# Designing a minibinder for a polymerase nucleotidyl transferase domain

The target is a polymerase nucleotidyl transferase domain-containing protein from Candidatus Shapirobacteria.

Target sequence: MRKTVDVIRKDAFRLTVIPGCLRVIGYGSYFRIPDRFDEDRSDIDLCVEVERDVLEAMPVLRKLENAGLKMGQGSGEYHVWILNEDSLRPSRITGQMHEHSKAIVRDGVILWSRR

Starting binder: MERVSREELEALGKVVAAKVYKEDGVLVAVVITKSGRIFLIILDEGTYYVAPANEEALRRGNRRRVREYLRRRR

In silico complex, binder last:
Amino acid sequence: MRKTVDVIRKDAFRLTVIPGCLRVIGYGSYFRIPDRFDEDRSDIDLCVEVERDVLEAMPVLRKLENAGLKMGQGSGEYHVWILNEDSLRPSRITGQMHEHSKAIVRDGVILWSRR
Amino acid sequence: MERVSREELEALGKVVAAKVYKEDGVLVAVVITKSGRIFLIILDEGTYYVAPANEEALRRGNRRRVREYLRRRR
């Protein structure tokens, strides 16, 4: 059973509990080539963009433990990247994170945004 | 994987990126610190475990090490 975009937007909202959350972005094959998305072989990729200098491992883990989101490695489950806002700026796409940042910039669909 | 206290986990400092997923009831994060170090973190029923990790873990979630942890837990 394939998740709809409406379901994904509702699930993405649960990620807004992450401190400093600015946006939740869908990327990866579901959003790049939705007609070819193979839910039997692929996760659904979500990115949470956060304010710079706010992100710490423990608050994220505690918030997501309680969020009730089905995150996992299985088909149709979510792989969640949490990146500070500097990691997605064009001048910052190089380095260790560059493949994920490139995919997010290339394919990203904003599912939720703070004003 | 070494068990760590909350204070030891906080001593890793701010991170610039985290990849998070859940597998068999544990929450897994692969993080990059501001200093550029990469760590695998497992949260299992309130207990934190940490190990050094590498760039492959960022891409694949370090599945072998997580599966090994889950096997030993059971």
């Amino acid at each position: 059973m394939r998740k709809t975009v409406d379901v994904i937007r509702k699930d993405a909202f649960r990620l807004t509990v992450i401190p400093g959350c600015l946006r939740v972005i869908g990327y990866g094959s579901y959003f790049r080539i939705p007609d070819r998305f193979d839910e039997d072989r692929s996760d659904i990729d979500l990115c949470v963009e956060v304010e710079r200098d706010v992100l710490e491992a423990m608050p994220v883990l505690r918030k997501l433990e309680n969020a009730g989101l089905k995150m996992g490695q299985g088909s149709g489950e979510y792989h969640v990247w949490i990146l500070n806002e500097d990691s997605l700026r064009p001048s910052r796409i190089t380095g260790q994170m560059h493949e994920h940042s490139k995919a997010i910039v290339r394919d990203g669909v904003i599912l939720w945004s703070r004003r | 994987m070494e068990r760590v206290s909350r204070e030891e986990l906080e001593a890793l400092g701010k991170v610039v990126a985290a990849k998070v997923y859940k597998e068999d009831g544990v929450l897994v994060a692969v993080v990059i610190t501001k200093s550029g170090r990469i760590f695998l973190i497992i949260l299992d029923e309130g207990t934190y475990y940490v190990a050094p990790a590498n760039e492959e873990a960022l891409r694949r979630g370090n599945r072998r090490r997580v599966r090994e942890y889950l096997r030993r837990r059971r």

All structures and changes in binding here are computed predictions, not laboratory measurements.

## The binder's first strand and the loop before it

The starting binder is our template until a candidate beats it. Its A17, on the first strand, touches target M97, and its L58, on the second helix, touches target W81. Are the swaps A17Y and L58N worth making?

Prediction: Probably not; binding is expected to fall. The tyrosine adds target W81 and L83, but the asparagine finds no lasting partner. Crowding at the strand or the lost leucine contact could be responsible.

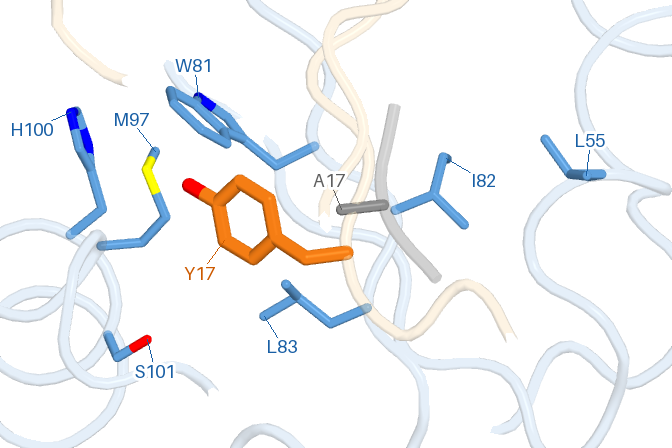
A17Y near target W81, L83 and M97, with the old side chain gray, the new one orange and target residues blue. Each close-up shows one of several predicted models, with close polar atoms joined by dashes; the text counts only contacts that most of the models share.

Binder E10, on the first helix, grazes target M58, while binder V16 makes a backbone hydrogen bond with target N84. Is binding lower or higher after E10V and V16Y?

Prediction: Lower. The valine settles against target M58, and the tyrosine's backbone bonds to target S87 instead of N84. Binder A17 and I32 both lose target M97, suggesting a disturbed fit.

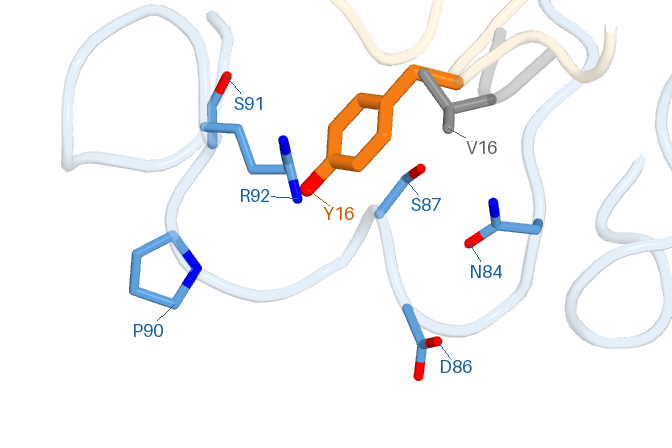
V16Y beside target N84, D86 and S87.

Binder K14, in the loop, bonds to the backbone of target D53 and forms a salt bridge with target E56. Does K14H, together with A17Y over target M97, improve on the template?

Prediction: No, binding declines sharply. The histidine gives up those contacts and only brushes target N84, while the tyrosine trades target M97 for W81 and L83. A loosened loop may compound a crowded strand.

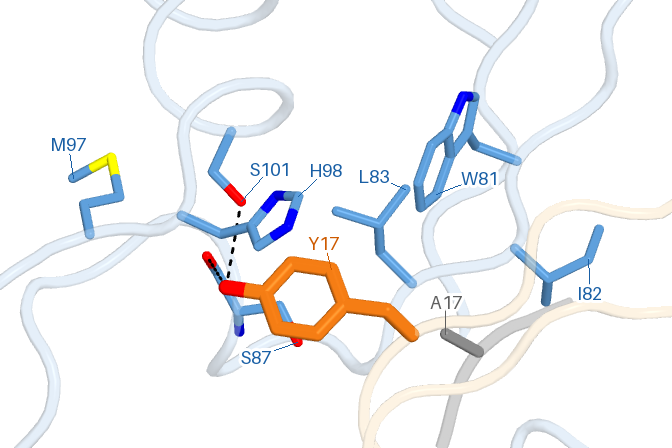
A17Y among target W81, L83 and M97.

Next to K14, binder V15 rests on target L55 and E56, pairing backbones with the former. Does a candidate with K14R and V15L bind more tightly than the template?

Prediction: Yes, it binds more tightly. The old contacts survive, the arginine also lies against target D53 and V54, and the leucine reaches target A57. Longer side chains probably cover this surface better. Both swaps enter the template.

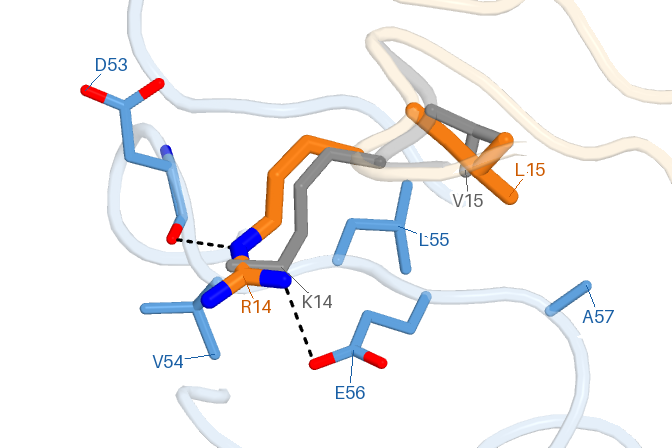
K14R and V15L along target D53 to A57.

## The binder's sheet and neighbouring helices

Binder K19 lies against target H79 and W81. Binder L27, on the second strand, meets the target helix at L61, L64 and E65. Are K19L and L27K worthwhile?

Prediction: Probably not; binding is expected to drop. The new leucine keeps only target W81. The new lysine forms a salt bridge with target E65 but leaves the target leucines, and an exposed charge pair may not repay that lost hydrophobic packing.

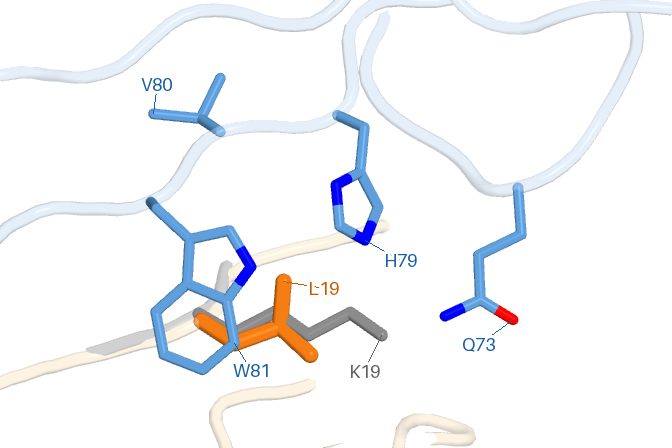
K19L near target H79 and W81.

Binder I32, on the second strand, touches target M97, and binder L58 now touches target W81 and Q96. Do I32M and L58T lower binding or raise it?

Prediction: They lower it. The methionine retains target M97, but the threonine only skims target Q96, and binder K22 loses its backbone bond to target M71. Uncovering target W81 is one plausible cost.

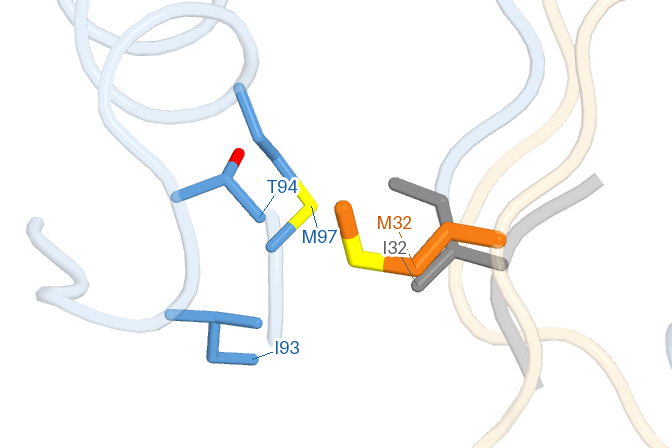
I32M near target I93, T94 and M97.

The backbone of binder V16 now bonds to target N84 and S87. Farther along the strand, binder Y21 covers target G72 and Q73. Does binding improve with V16S and Y21L?

Prediction: No, it is on a par with the template. Serine preserves the backbone bonds. The leucine makes only glancing contact and binder R63 leaves target Q73, so that packing seems dispensable here.

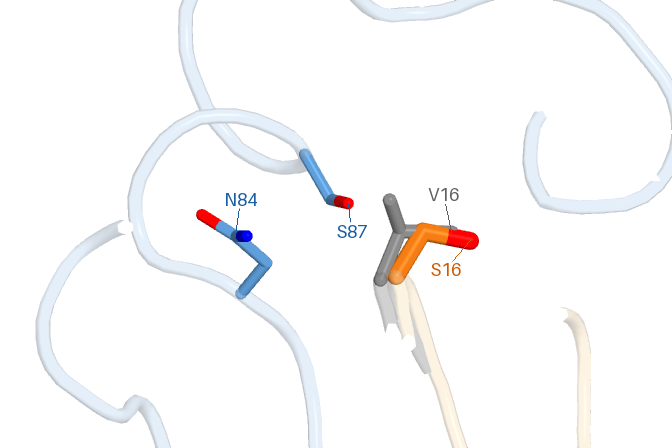
V16S beside target N84 and S87.

Binder L27 sits against target L61, L64 and E65, while binder R59, on the second helix, scarcely reaches target Q96. Do L27Y and R59L give tighter binding?

Prediction: No, binding is weaker. The new leucine meets target Q96 as binder L58 loses it, and the tyrosine misses target L61. A flat ring may fit this helix less well than a branched side chain.

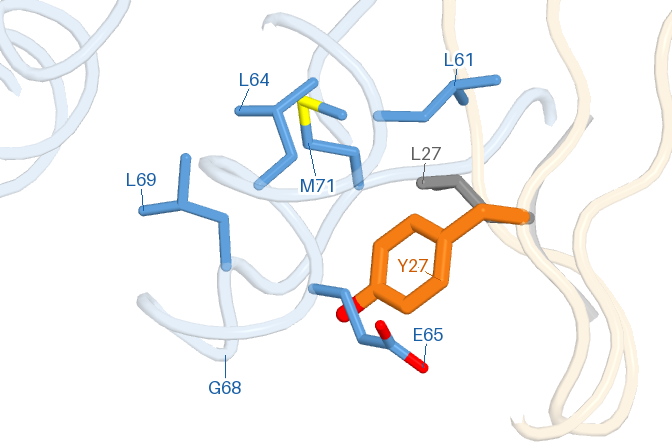
L27Y facing target L61, L64 and E65.

Return to binder K19, on target H79 and W81, and binder L27, on the target helix. Would K19E and L27Q pay off?

Prediction: Probably not; binding is expected to fall. The glutamate hydrogen-bonds to target H79, and the glutamine to the helix backbone. Yet position 27 loses target L64, and binder L43 comes off the helix. The new bonds apparently fail to offset the lost packing.

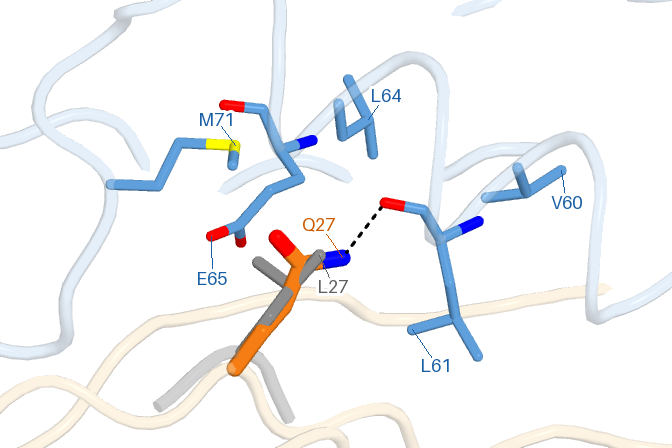
L27Q facing target L61, L64 and E65.

Binder A17 touches target M97, and binder R63, on the third helix, touches target Q73. Is binding lower or higher with A17G and R63K?

Prediction: Lower. Both replacements make only faint contact, and the binder shifts, taking its R6 and L9 off target M58. Alanine may help seat the strand, since glycine lacks its methyl group and is more flexible.

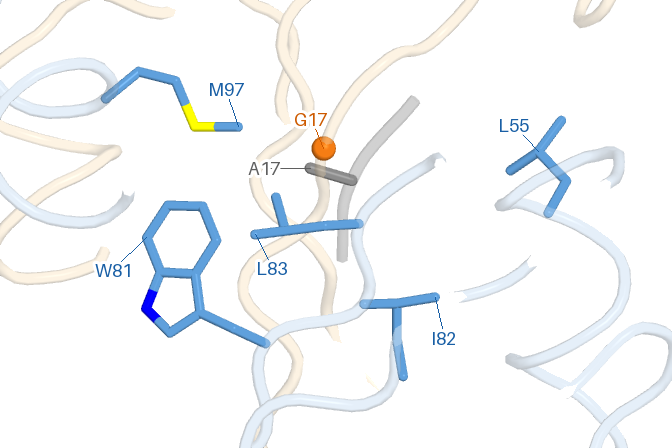
A17G near target I82, L83 and M97.

Binder V20 pairs backbones with target V80 and nestles against target L64 and M71. Does V20F improve binding when joined by R63N, at the contact with target Q73?

Prediction: No, binding declines. The ring keeps target L64 and reaches V60, L61 and I82, but loses M71, while the asparagine has no stable partner. Binder L27 also loses target E65, so the extra bulk may displace its neighbours.

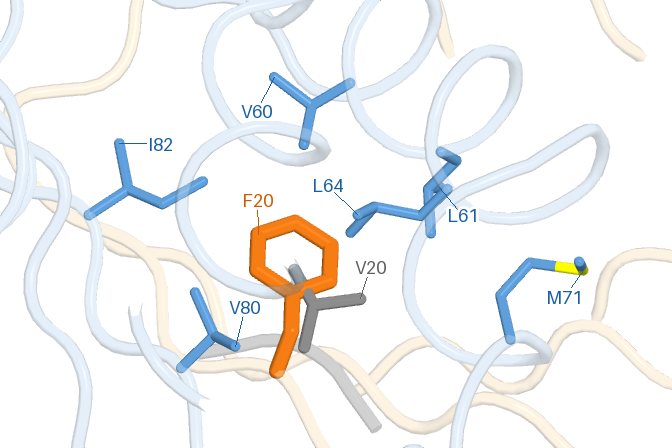
V20F among target V60, L61, L64 and I82.

## The target surface from D53 to E65

Binder L15 spans target L55 to A57, and binder Y48, on the fourth strand, touches target M58 and L61. Does a candidate with L15V and Y48F hold more tightly?

Prediction: No, binding is weaker. Phenylalanine keeps the tyrosine's partners, whereas valine loses target A57. This points to the leucine's reach, although the missing hydroxyl could also matter.

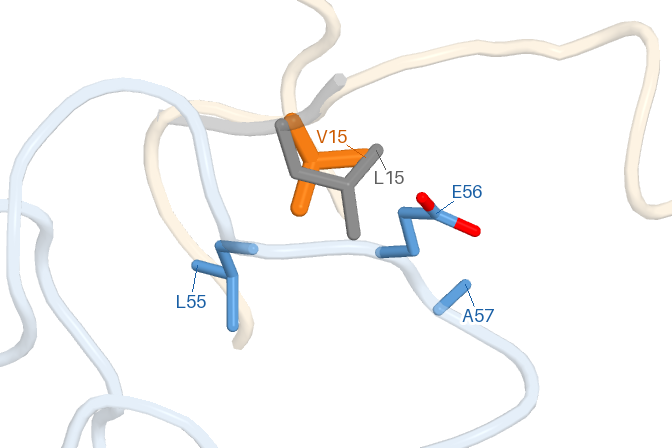
L15V beside target L55, E56 and A57.

Binder R6, on the first helix, leans on target M58. Binder R14 engages target D53, V54 and E56. Is there anything to gain from R6Q and R14T?

Prediction: Not for binding; no change is expected. The threonine merely rests on target D53, while the glutamine adds a hydrogen bond to target R62. Either the loop's salt bridge is dispensable or the other swap compensates.

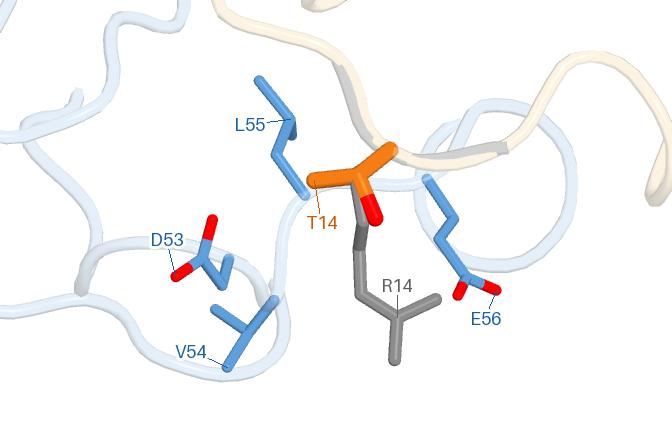
R14T along target D53 to E56.

Binder L43, on the third strand, touches target L61 and E65, and binder R59 grazes target Q96. Does binding go down or up with L43W and R59Q?

Prediction: Neither; it is essentially the same. Tryptophan adds target M58 and R62 and hydrogen-bonds to target E65, while the glutamine makes no lasting contact. Binder Y48 loses target L61, perhaps cancelling the gain.

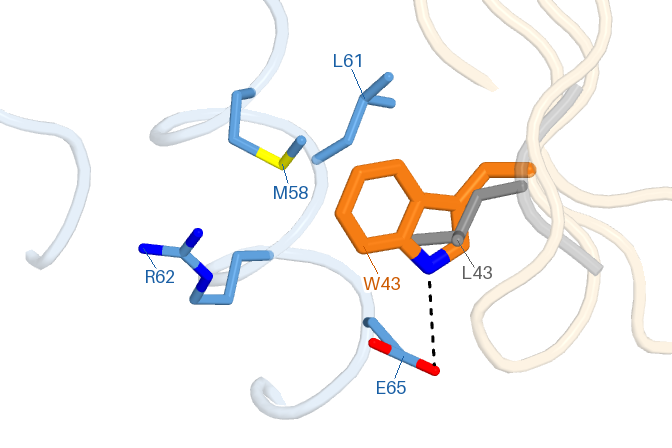
L43W against target M58, L61, R62 and E65.

## The binder's first and third strands

Binder R6 meets target M58 with its side chain, and binder V16 meets target N84 and S87 with its backbone. Do R6M and V16Q improve on the template?

Prediction: No, binding is comparable. Those contacts all persist, probably because methionine can mimic arginine's hydrocarbon stem and backbone bonds do not require valine.

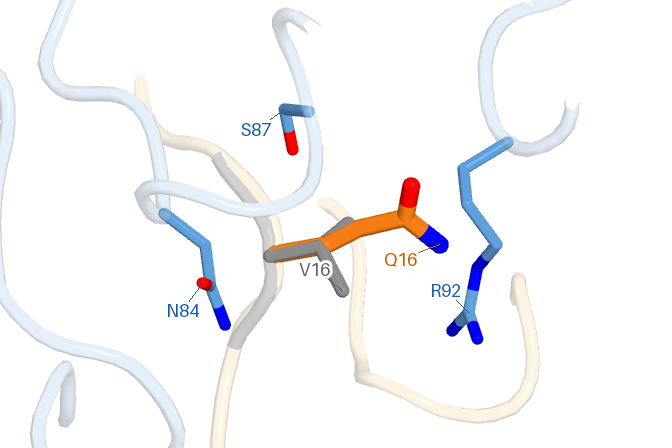
V16Q near target N84, S87 and R92.

Take binder V16 again, bonded to target N84 and S87, and binder L43, on target L61 and E65. Is binding tighter with V16A and L43F?

Prediction: No, it is essentially unchanged. Both replacements keep the same partners, suggesting some freedom of size at each position.

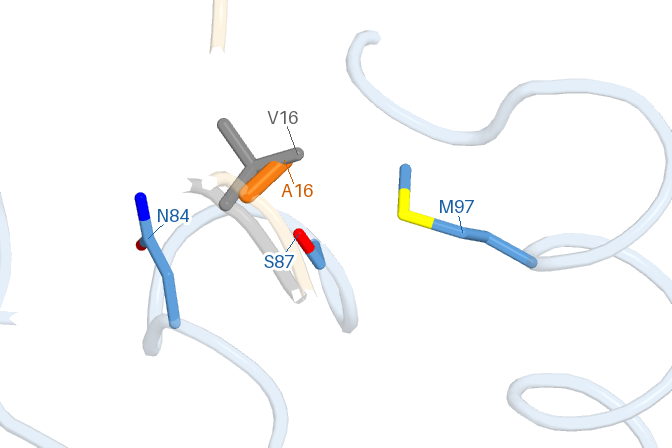
V16A near target N84, S87 and M97.

With binder L43 on target L61 and E65, and binder R59 just reaching target Q96, are L43I and R59T worth a try?

Prediction: Probably not; a loss of binding is expected. The threonine settles on target Q96, but the isoleucine loses target E65. Binder L27 also leaves target L64, and binder Y48 leaves target L61. Branching close to the backbone may unsettle this cluster.

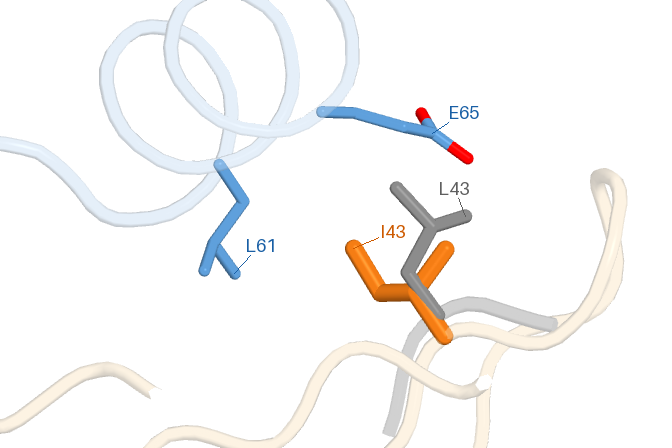
L43I beside target L61 and E65.

Suppose L43S shortens that same side chain on target L61 and E65, while R6Q replaces the arginine on target M58. Is binding lower or higher?

Prediction: Neither; it stays about level. Serine keeps only target L61, and the glutamine again bonds to target R62. Unless that bond compensates, contact between position 43 and target E65 seems to matter little.

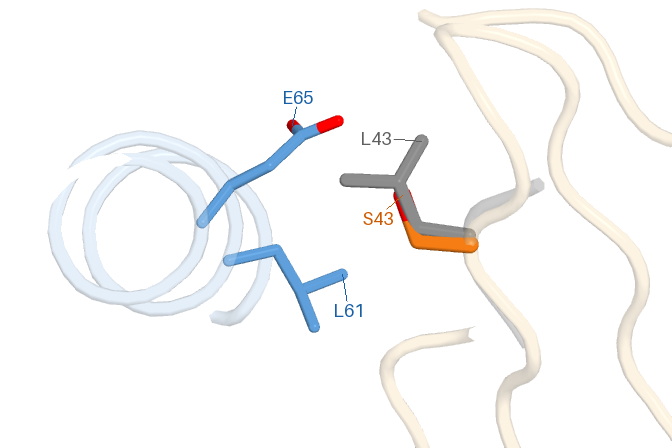
L43S beside target L61 and E65.

Binder K19 lies on target H79 and W81, while binder K22 touches target M71 and pairs with its backbone. Does binding improve with K19N and K22Y?

Prediction: Yes, it improves. The asparagine keeps target W81 and hydrogen-bonds to target Q73 and the backbone of V80. The tyrosine retains the contacts with target M71 and bonds to the backbone of target E65. These additions plausibly secure the strand at little cost in packing. Both swaps enter the template.

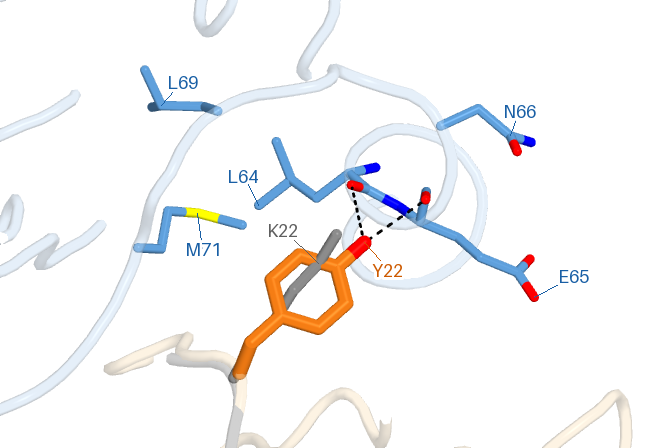
K22Y near target E65, L69 and M71.

## The whole interface

The best design carries K14R, V15L, K19N and K22Y. It is predicted to bind far better than the starting binder, with a confidently modelled interface. The swaps come in pairs, so none earns the credit alone.

Final binder: MERVSREELEALGRLVAANVYYEDGVLVAVVITKSGRIFLIILDEGTYYVAPANEEALRRGNRRRVREYLRRRR

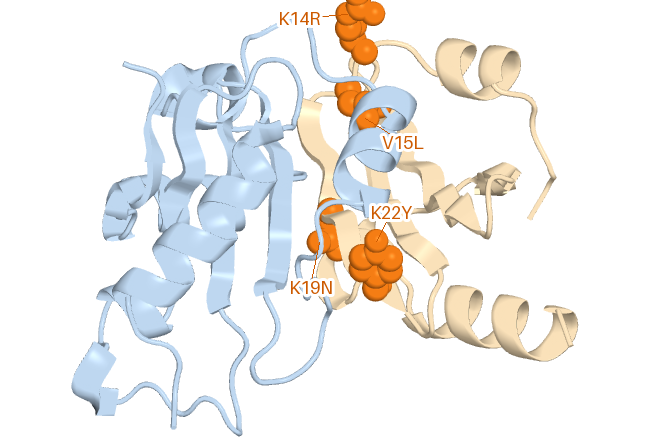
The final complex, with the target pale blue, the binder pale orange and side chains that differ from the start as orange spheres.

What does this target want? The predictions favor a binder whose backbone at positions 15, 16, 18, 20 and 22 pairs with target L55, N84, I82, V80 and M71, respectively. Along that stretch they favor arginine at 14 with leucine at 15 for reach, and asparagine at 19 with tyrosine at 22 for added hydrogen bonds. Compact nonpolar residues seem to suit the positions between: alanine at 17 and valine at 20. Elsewhere they favor keeping binder L27 against the target helix and binder L58 against target W81.

Binder positions 6, 16 and 43 accept several side chains without predicted gain, though candidates with tyrosine at 16 or isoleucine at 43 fare worse. With the caution that every swap has a companion, the predictions also argue against histidine at 14, glycine or tyrosine at 17, phenylalanine at 20, and polar replacements for the leucines at 27 and 58. New contacts seem most useful when they leave the existing hydrophobic packing largely in place.